A phenylalanine on one of the target's helices lay at the centre of this site, with aromatic residues from both antibody chains gathered around it. The target was a bacterial ThiS family protein, and the binder was an antibody Fv. All structures and binding effects described here came from computation, not from experiment.

Target sequence: MNVHVQLYSPLKEFCGESRLELALPEGAAATLMLDTLAARYPVIRPFLRNAQVIIQNEMVHPLHLLHEGDEVQLRVPMFGG

Starting design: VH: EVQLQESGPSLVKPSQTLSLTCSVTGDSSTDDFWNWIRKFPGNKLEYMGYIFVLGYTKYNPSLESRISITRDTSKNQYYLQLNSVTTEDTATYFCARDDIDKGLDYWGQGTTLTVSS VL: QAVVTQESALTTSPGETVTLTCRSSTGAVDEDNYVNWVQEKPDHLFTGLIGGTSYRLPGVPARFSGSLIGDKAALTITGAQTEDEAIYFCALWINLLTVFGGGTKLTVL

Co-folded model of the target and the binder:
């Protein structure tokens, strides 16, 4: 399945893209999406431990299951809590 | 807590290469940005560049042709090399941590370099 | 090529509230600039105050606060003290690099 990911600073600068498409296994959770991004862009891994995954304007749980064509906003605070 | 200390020569001749060391004690992580910054006579700060995870570096474009930042993680040391120095490189040089969760929190005490014949 | 601009000097008195500002030539300062505020005392004693626009670093007195006001970043000292006499720098993240302002010399009389 394919999901669409919107990136913001600093992720978009480190990745060189503000928006990308990811191919994921069917039934993939948000954590697998994050792991896939970190494998593709290793330099962003430190930011992802505090990542906020937003779908339809709601922050989702890390175990939230993704679906084909999901529009995902990925935000990371540099000063997390 | 983290402590940073700069070391290196206090005097270098024009056209030589400046080499400085930042020694870090306490919590040292490659997941943070390790920066070099200099302060000129007249109190102007200039950001020089950083080293980050996996050895990723980014430099001030004005210095990019002359600067190199490296590290030895086994020694908790970060290195600045600036080639082909001139008298305009006379400054106090600082290393500083930009903690990914907190920001630009710990600075070294600085080391003053004079470039003179 | 970005230029970050601060007031060159400000004077305040003990107990007063003073606000320092930080402007960018690239446009309005926002959360993506991850504004830091740093204090310099003699001799070359630099300490971090604020990270990420408004996050007060551990050990920094509560009288220091960071914010965005209009198109600028701001450092507010509520109830200034004589030990707050220092030079204050803002630093912005612009295109993965830190850009320092020219610094504000704060005098507390």
């Amino acid at each position: 399945m394919n999901v669409h990911v919107q990136l913001y600073s600093p992720l978009k600068e480190f990745c060189g893209e503000s928006r990308l498409e990811l191919a994921l296994p069917e039934g993939a959770a948000a954590t697998l999406m994050l792991d896939t991004l970190a494998a593709r862009y290793p330099v962003i891994r430190p930011f992802l431990r505090n990542a906020q995954v937003i779908i339809q304007n709601e922050m989702v749980h890390p175990l939230h299951l993704l679906h084909e064509g999901d529009e995902v906003q990925l935000r990371v605070p540099m000063f997390g809590g | 807590e983290v402590q940073l200390q700069e070391s290196g020569p206090s005097l270098v001749k024009p056209s030589q290469t400046l080499s400085l060391t930042c020694s870090v004690t306490g919590d040292s992580s490659t997941d943070d940005f390790w920066n070099w910054i200099r302060k000129f006579p007249g109190n102007k700060l200039e950001y020089m560049g950083y080293i980050f995870v996996l050895g990723y570096t980014k430099y001030n474009p004005s210095l990019e042709s002359r600067i190199s930042i490296t590290r030895d993680t086994s020694k908790n040391q970060y290195y600045l090399q600036l080639n082909s120095v001139t008298t305009e490189d006379t400054a106090t040089y600082f290393c500083a941590r930009d903690d990914i969760d907190k920001g630009l929190d710990y600075w070294g005490q600085g080391t003053t370099l004079t470039v003179s014949s | 090529q970005a230029v970050v601009t601060q007031e060159s000097a400000l004077t305040t008195s003990p107990g007063e509230t003073v606000t320092l500002t930080c402007r960018s030539s690239t446009g309005a300062v926002d959360e993506d600039n991850y504004v830091n505020w740093v204090q310099e005392k003699p001799d070359h004693l630099f300490t971090g105050l604020i990270g990420g626009t408004s996050y007060r670093l551990p050990g920094v007195p509560a009288r220091f606060s960071g914010s965005l006001i209009g198109d600028k970043a701001a450092l507010t000292i509520t109830g200034a003290q004589t030990e707050d006499e220092a030079i204050y720098f803002c630093a912005l993240w612009i295109n993965l690099l830190t850009v320092f302002g020219g610094g504000t010399k704060l005098t507390v009389l």

Residues are numbered sequentially along each chain, not by an antibody scheme. At the start, the target's Phe14 was surrounded by heavy Phe33, Phe52 and Tyr56 and by light Trp93 and Leu96. The heavy chain also covered target Pro42, Val43, Pro46 and Phe47, while the light chain reached the loop residues Ser9 and Met78.

## Trial 1: heavy 53, light 51

Heavy Val53, which rested on target Val43 and Pro46, was changed to Leu. Light Gly51, a framework residue grazing target Phe79, became Ser. The pair was predicted to hurt binding. No reliable pose emerged, so contacts could not explain the loss, though leucine may have been too long for this helical surface.

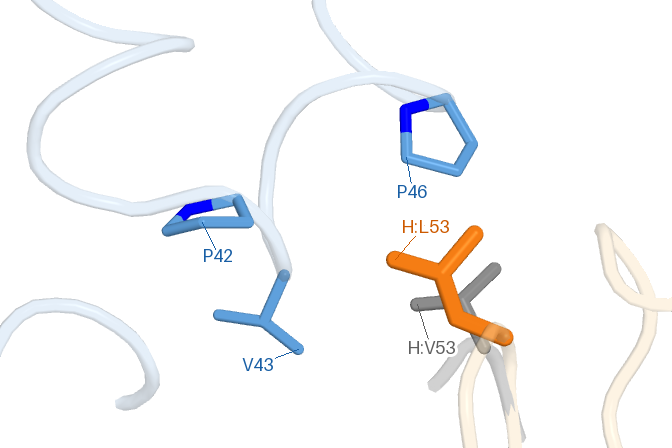
Heavy Val53 to Leu beside target Pro42, Val43 and Pro46, with the old side chain gray, the new one orange and target residues blue. These views use one predicted model apiece and draw its polar contacts as dashes; the text counts only contacts that most of the models share.

## Trial 2: heavy 33, 54 and 102

The replacements were heavy Phe33 to Tyr, Leu54 to Ile and Lys102 to Phe. Phe33 had lain against target Phe14 and Phe47, Leu54 against Pro42, and Lys102 only just reached Met78 and Phe79. Introducing them greatly decreased predicted affinity. The complex could not be placed with confidence. A hydroxyl among the target's phenylalanines may have been costly, but no replacement was isolated.

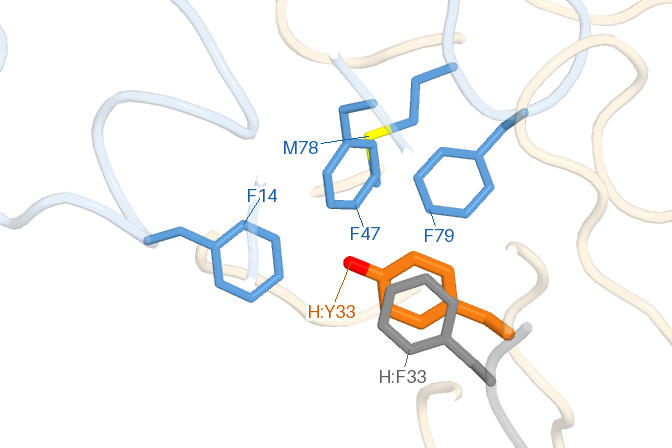
Heavy Phe33 to Tyr near target Phe14, Phe47, Met78 and Phe79.

## Trial 3: light 51 and 96

Light Gly51, at the fringe of target Phe79, was changed to Ser, and light Leu96, against target Glu13 and Phe14, to Val. The computed consequence was roughly preserved binding. Val96 kept both partners and Ser51 brushed target Phe79 and Gly80, so a shorter hydrophobic group apparently sufficed at 96. The tolerance of Ser51 cast suspicion on heavy Leu53 in trial 1.

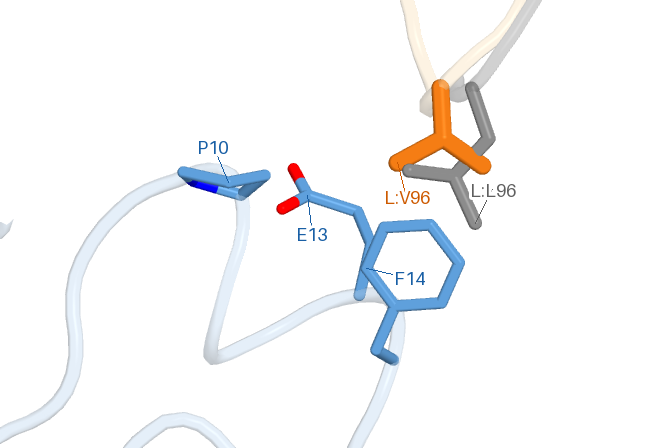
Light Leu96 to Val near target Pro10, Glu13 and Phe14.

## Trial 4: heavy 53 and 101

Heavy Val53 to Leu, over target Val43 and Pro46, was paired with heavy Asp101 to Glu, where the aspartate had formed a salt bridge with target Arg49. In the model, the pair hurt binding badly and left no dependable pose. Leu53 was again a suspect, and the effect of Glu101 could not be separated from it.

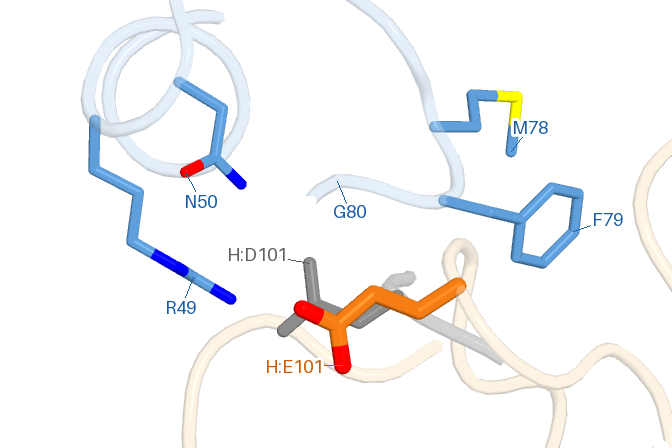
Heavy Asp101 to Glu, laid onto the earlier design's pose, near target Arg49, Asn50 and Met78.

## Trial 5: heavy 100, light 34

Heavy Ile100, on target Pro46 and Phe47, was changed to Val. Light Tyr34, which hydrogen-bonded to the backbone of target Ser9 and touched Pro10 and Met78, became Asp. These replacements left predicted affinity about unchanged. Val100 kept its partners, Asp34 traded the tyrosine's contacts for target Phe79, and light Asp32 gained a salt bridge with target Lys12. The gains may have offset the losses.

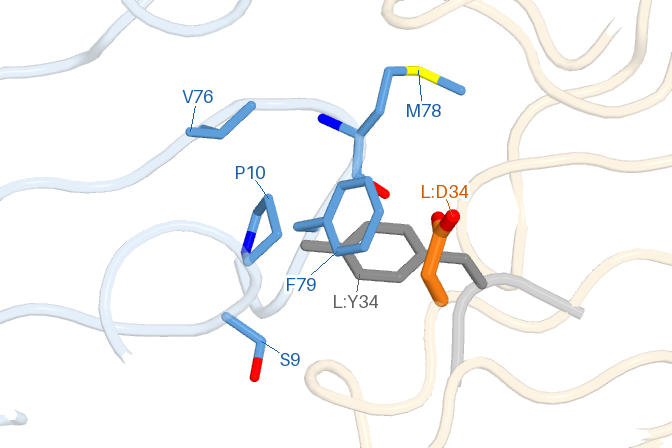
Light Tyr34 to Asp near target Ser9, Pro10, Met78 and Phe79.

## Trial 6: heavy 52 and 100, light 52

Heavy Phe52 to Met came with heavy Ile100 to Leu and light Gly52 to Ser. Phe52 had spanned target Phe14, Val43, Pro46 and Phe47, Ile100 shared the last two, and Gly52 skimmed Phe79. The result was weaker predicted binding, with no trustworthy pose. Flexible methionine may have filled that hydrophobic patch less well than a flat ring.

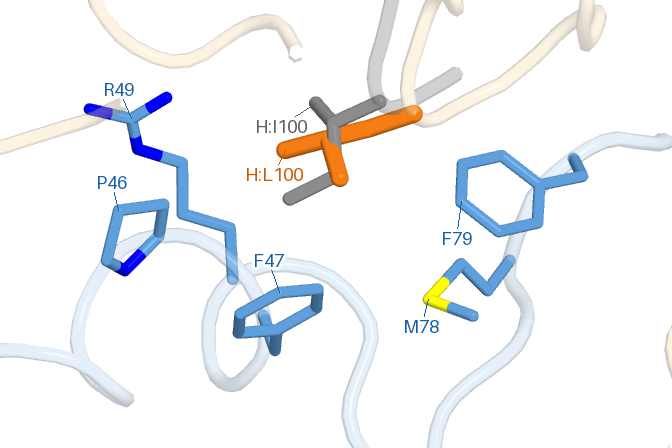
Heavy Ile100 to Leu near target Pro46, Phe47 and Arg49.

## Trial 7: heavy 52 and 101

Heavy Phe52, in the middle of the target's helical patch, was changed to Gly, and heavy Asp101, the partner of target Arg49, to Ile. The pair was computed to hurt binding severely. No pose was secure, but removing both a central ring and a charge pair was a plausible cause.

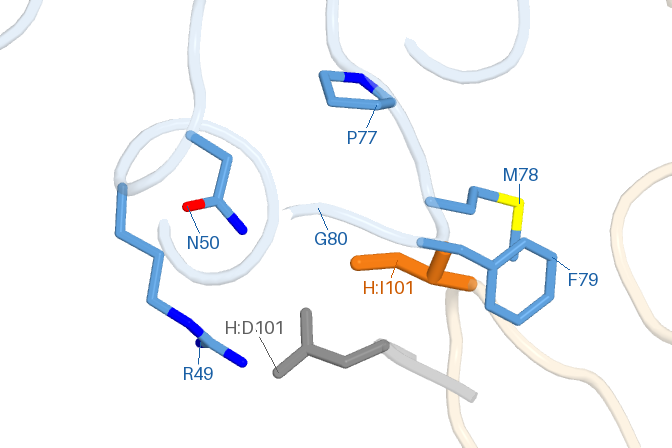
Heavy Asp101 to Ile, laid onto the earlier design's pose, near target Arg49, Asn50 and Met78.

## Trial 8: light 30 and 34

Light Asp30, which had no lasting target contact, was changed to Thr, and light Tyr34, on target Ser9, Pro10 and Met78, to Phe. Introducing both increased predicted affinity, and this design became the running best. Thr30 stayed clear of the target. Phe34 lost the hydrogen bond but lay against Ser9, Pro10, Met78 and Phe79, while light Gly52 gained a backbone hydrogen bond with target Phe79. A ring without a hydroxyl may have let this largely nonpolar loop settle closer.

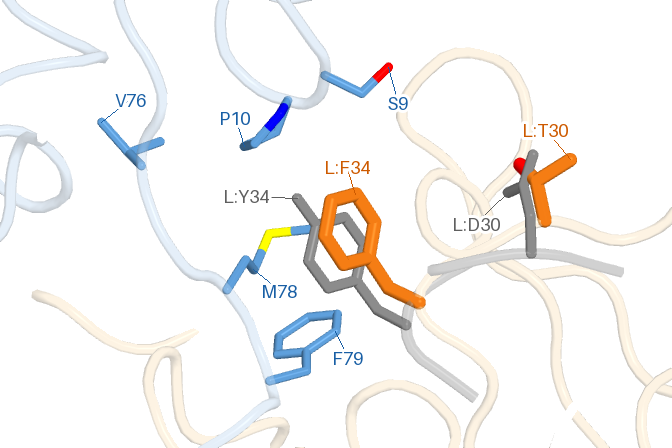
Light Tyr34 to Phe and Asp30 to Thr, with target Ser9, Pro10, Met78 and Phe79.

## Trial 9: heavy 55, light 94

Heavy Gly55 was changed to Asp and light Ile94 to Leu, neither having touched the target consistently. The modelled consequence was stronger binding, and both entered the running best. The new residues made no steady contact either, so the interface did not explain the gain.

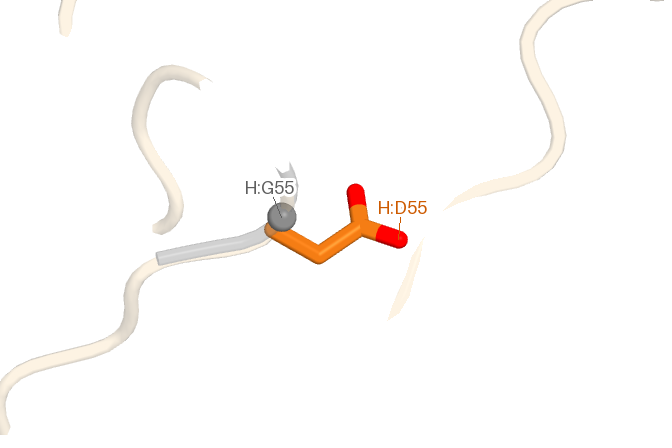
Heavy Gly55 to Asp, with no target residue close enough to draw.

## Trial 10: heavy 33 and 98

Heavy Phe33, by then touching target Phe14, Phe47 and Phe79, was changed to Tyr, and heavy Asp98, also on Phe79, to Leu. The pair hurt predicted binding. Leu98 stayed on Phe79, but Tyr33 kept only Phe14 and picked up Met78. Light Trp93 lost target Pro10, Phe14 and Phe79, suggesting that the aromatic cluster had been disturbed across both chains.

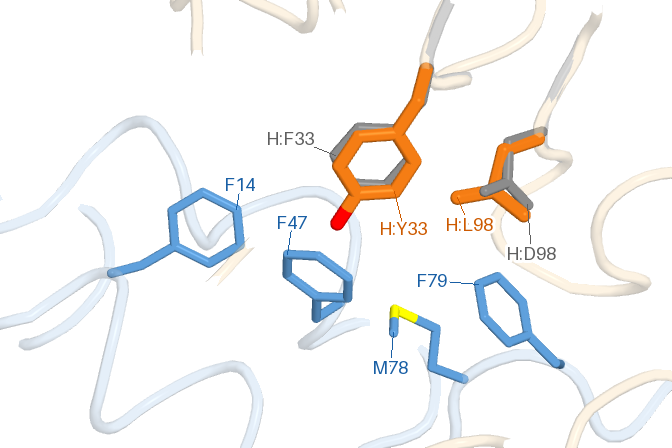
Heavy Phe33 to Tyr and Asp98 to Leu near target Phe14, Phe47, Met78 and Phe79.

## Trial 11: heavy 52 and 101

Heavy Phe52, on target Phe14, Val43 and Phe47, was changed to Ile. Heavy Asp101, which paired with target Arg49 and made backbone hydrogen bonds with Gly80 and Gly81, became Ser. Together they sharply decreased computed affinity, and the pose was uncertain. As in trial 7, losing the ring, the acid or both was probably responsible.

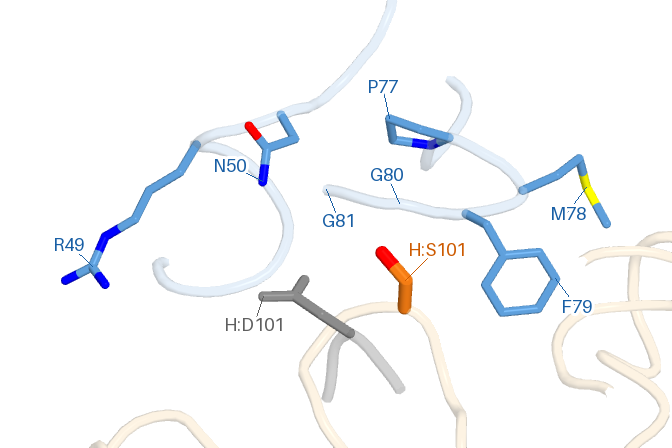
Heavy Asp101 to Ser near target Arg49, Asn50, Gly80 and Gly81.

## Trial 12: heavy 98, light 96

Heavy Asp98, against target Phe79, was changed to Tyr, and light Leu96, against target Glu13 and Phe14, to Gly. The predicted consequence was weakened binding. Tyr98 still met Phe79, but Gly96 hardly reached Glu13 and left Phe14. Heavy Tyr50 gained contact with Phe14, while light Trp93 lost target Met78. A gap at 96 or crowding at 98 could have explained the decline.

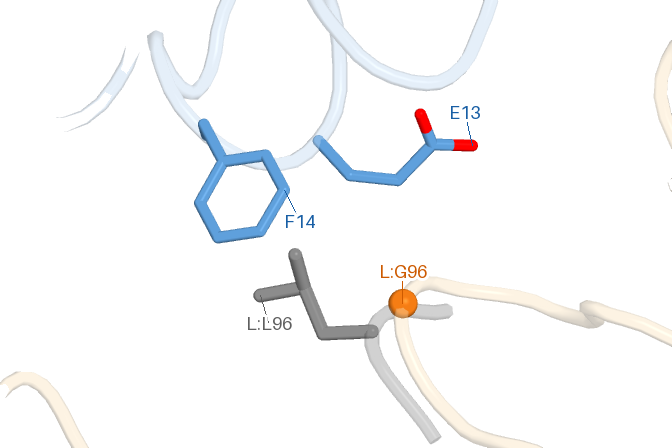
Light Leu96 to Gly beside target Glu13 and Phe14.

## Trial 13: heavy 50 and 98

Heavy Tyr50, which grazed target Phe14, was changed to Phe, and heavy Asp98, on target Phe79, to Asn. The pair was predicted to help binding and was carried forward. Asn98 remained on Phe79, Phe50 had no steady contact, and light Trp93 lost Phe14. Contacts did not account for the gain, although a neutral amide may have been easier to bury beside a ring than a carboxylate.

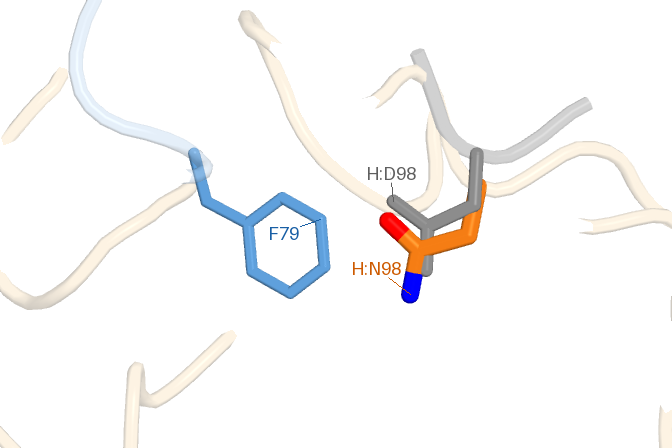
Heavy Asp98 to Asn beside target Phe79.

## Trial 14: light 51 and 96

Light Gly51, barely reaching target Phe79, was changed to Leu, and light Leu96, on target Glu13 and Phe14, to Ile. Introducing them decreased modelled affinity. Ile96 kept both partners, and Leu51 met target Met78. Heavy Phe52 traded target Phe14 for Pro46, while heavy Asn98 and Ile100 left Phe79 for hydrogen bonds to the backbone of Gly81 and Gly80, respectively. Since serine had been tolerated at 51, leucine's bulk may have displaced the target's tail.

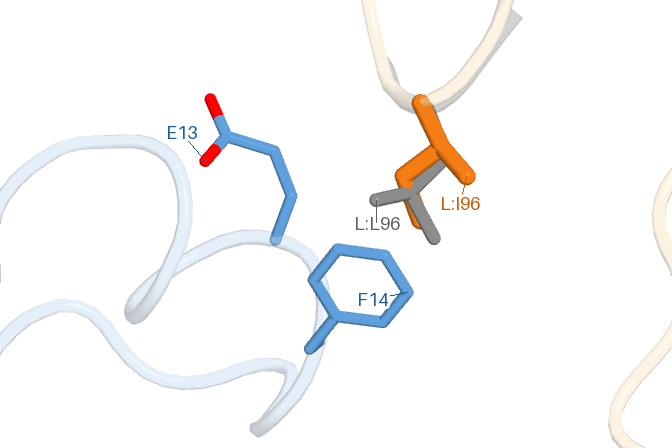
Light Leu96 to Ile beside target Glu13 and Phe14.

## Trial 15: heavy 101, light 52 and 94

The replacements were heavy Asp101 to Glu, light Gly52 to His and light Leu94 to Tyr. In the running best, Asp101 made backbone hydrogen bonds with target Gly80 and Gly81, Gly52 made one with Phe79, and Leu94 had no steady contact. The consequence was stronger predicted binding, and all three were kept.

Glu101 hydrogen-bonded to target Asn50, lay against Met78 and kept the Gly80 bond. His52 covered Met78 and Phe79 and bonded to the Phe79 backbone, while Tyr94 stayed away. Heavy Asn98 and Ile100 shifted as in trial 14, heavy Phe52 regained target Pro46, and light Phe34 lost Pro10. The longer acid and added ring probably gripped the tail better, though neither was tested alone. Glu101 had fared differently in trial 4, alongside heavy Leu53 in an earlier design.

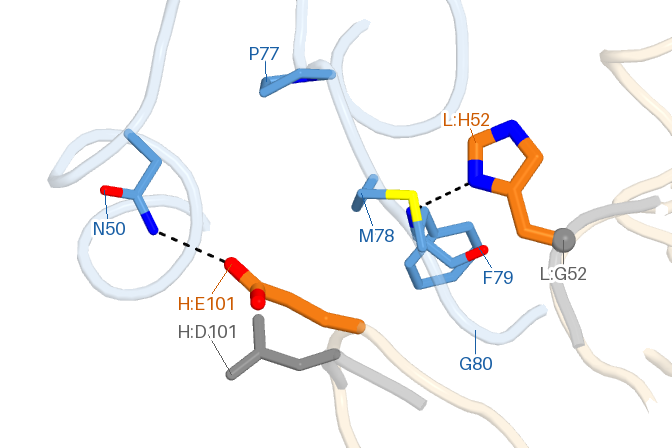
Heavy Asp101 to Glu and light Gly52 to His near target Asn50, Met78, Phe79 and Gly80.

## Trial 16: heavy 98, light 34

Heavy Asn98, hydrogen-bonded to the backbone of target Gly81, was changed to Arg, and light Phe34, on target Ser9, Phe79 and Gly81, to Val. Predicted binding suffered greatly. Neither new residue held a steady contact. Heavy Phe33 also lost target Phe79, heavy Phe52 lost Pro46, and heavy Ile100 lost its Gly80 bond. Arginine may have been too long, and valine too small and nonpolar, to hold the tail.

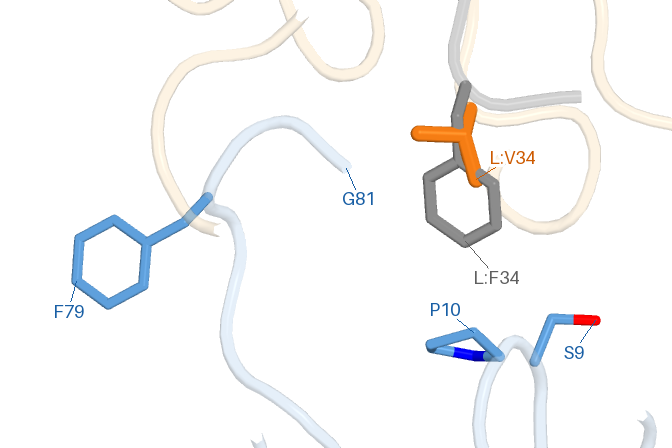
Light Phe34 to Val near target Ser9, Pro10, Phe79 and Gly81.

## What the predictions favored

The design from trial 15 was the overall best, with a confident modelled interface and far better predicted binding than the start. It carried heavy Phe50, Asp55, Asn98 and Glu101, and light Thr30, Phe34, His52 and Tyr94.

Final design: VH: EVQLQESGPSLVKPSQTLSLTCSVTGDSSTDDFWNWIRKFPGNKLEYMGFIFVLDYTKYNPSLESRISITRDTSKNQYYLQLNSVTTEDTATYFCARNDIEKGLDYWGQGTTLTVSS VL: QAVVTQESALTTSPGETVTLTCRSSTGAVTEDNFVNWVQEKPDHLFTGLIGHTSYRLPGVPARFSGSLIGDKAALTITGAQTEDEAIYFCALWYNLLTVFGGGTKLTVL

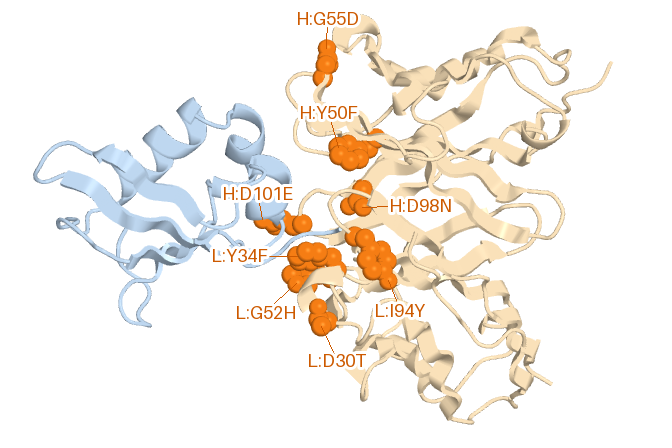
The final complex, with the target pale blue, the binder pale orange and side chains differing from the start as orange spheres.

On the target's helices, the predictions favored hydrophobic cover: phenylalanines at heavy 33 and 52 over Phe14 and Phe47, valine at heavy 53, Ile or Val at heavy 100, and Leu or Val at light 96. Light Trp93 bridged the helical edge and the tail, and heavy Asp31 paired with target Arg49.

Along the target's tail, from Met78 to Gly81, they favored rings at light 34 and 52 and hydrogen bonds to the backbone, from heavy Asn98, Ile100 and Glu101 and light Asn36 and His52.

Designs were predicted to bind less well when they lost the ring at heavy 52 or the acid at heavy 101, or carried Tyr at heavy 33, Leu at heavy 53, or a larger residue than Asn at heavy 98. The same held for Val at light 34, Leu at light 51 and Gly at light 96. Each came with other replacements, so these were patterns to avoid rather than isolated causes.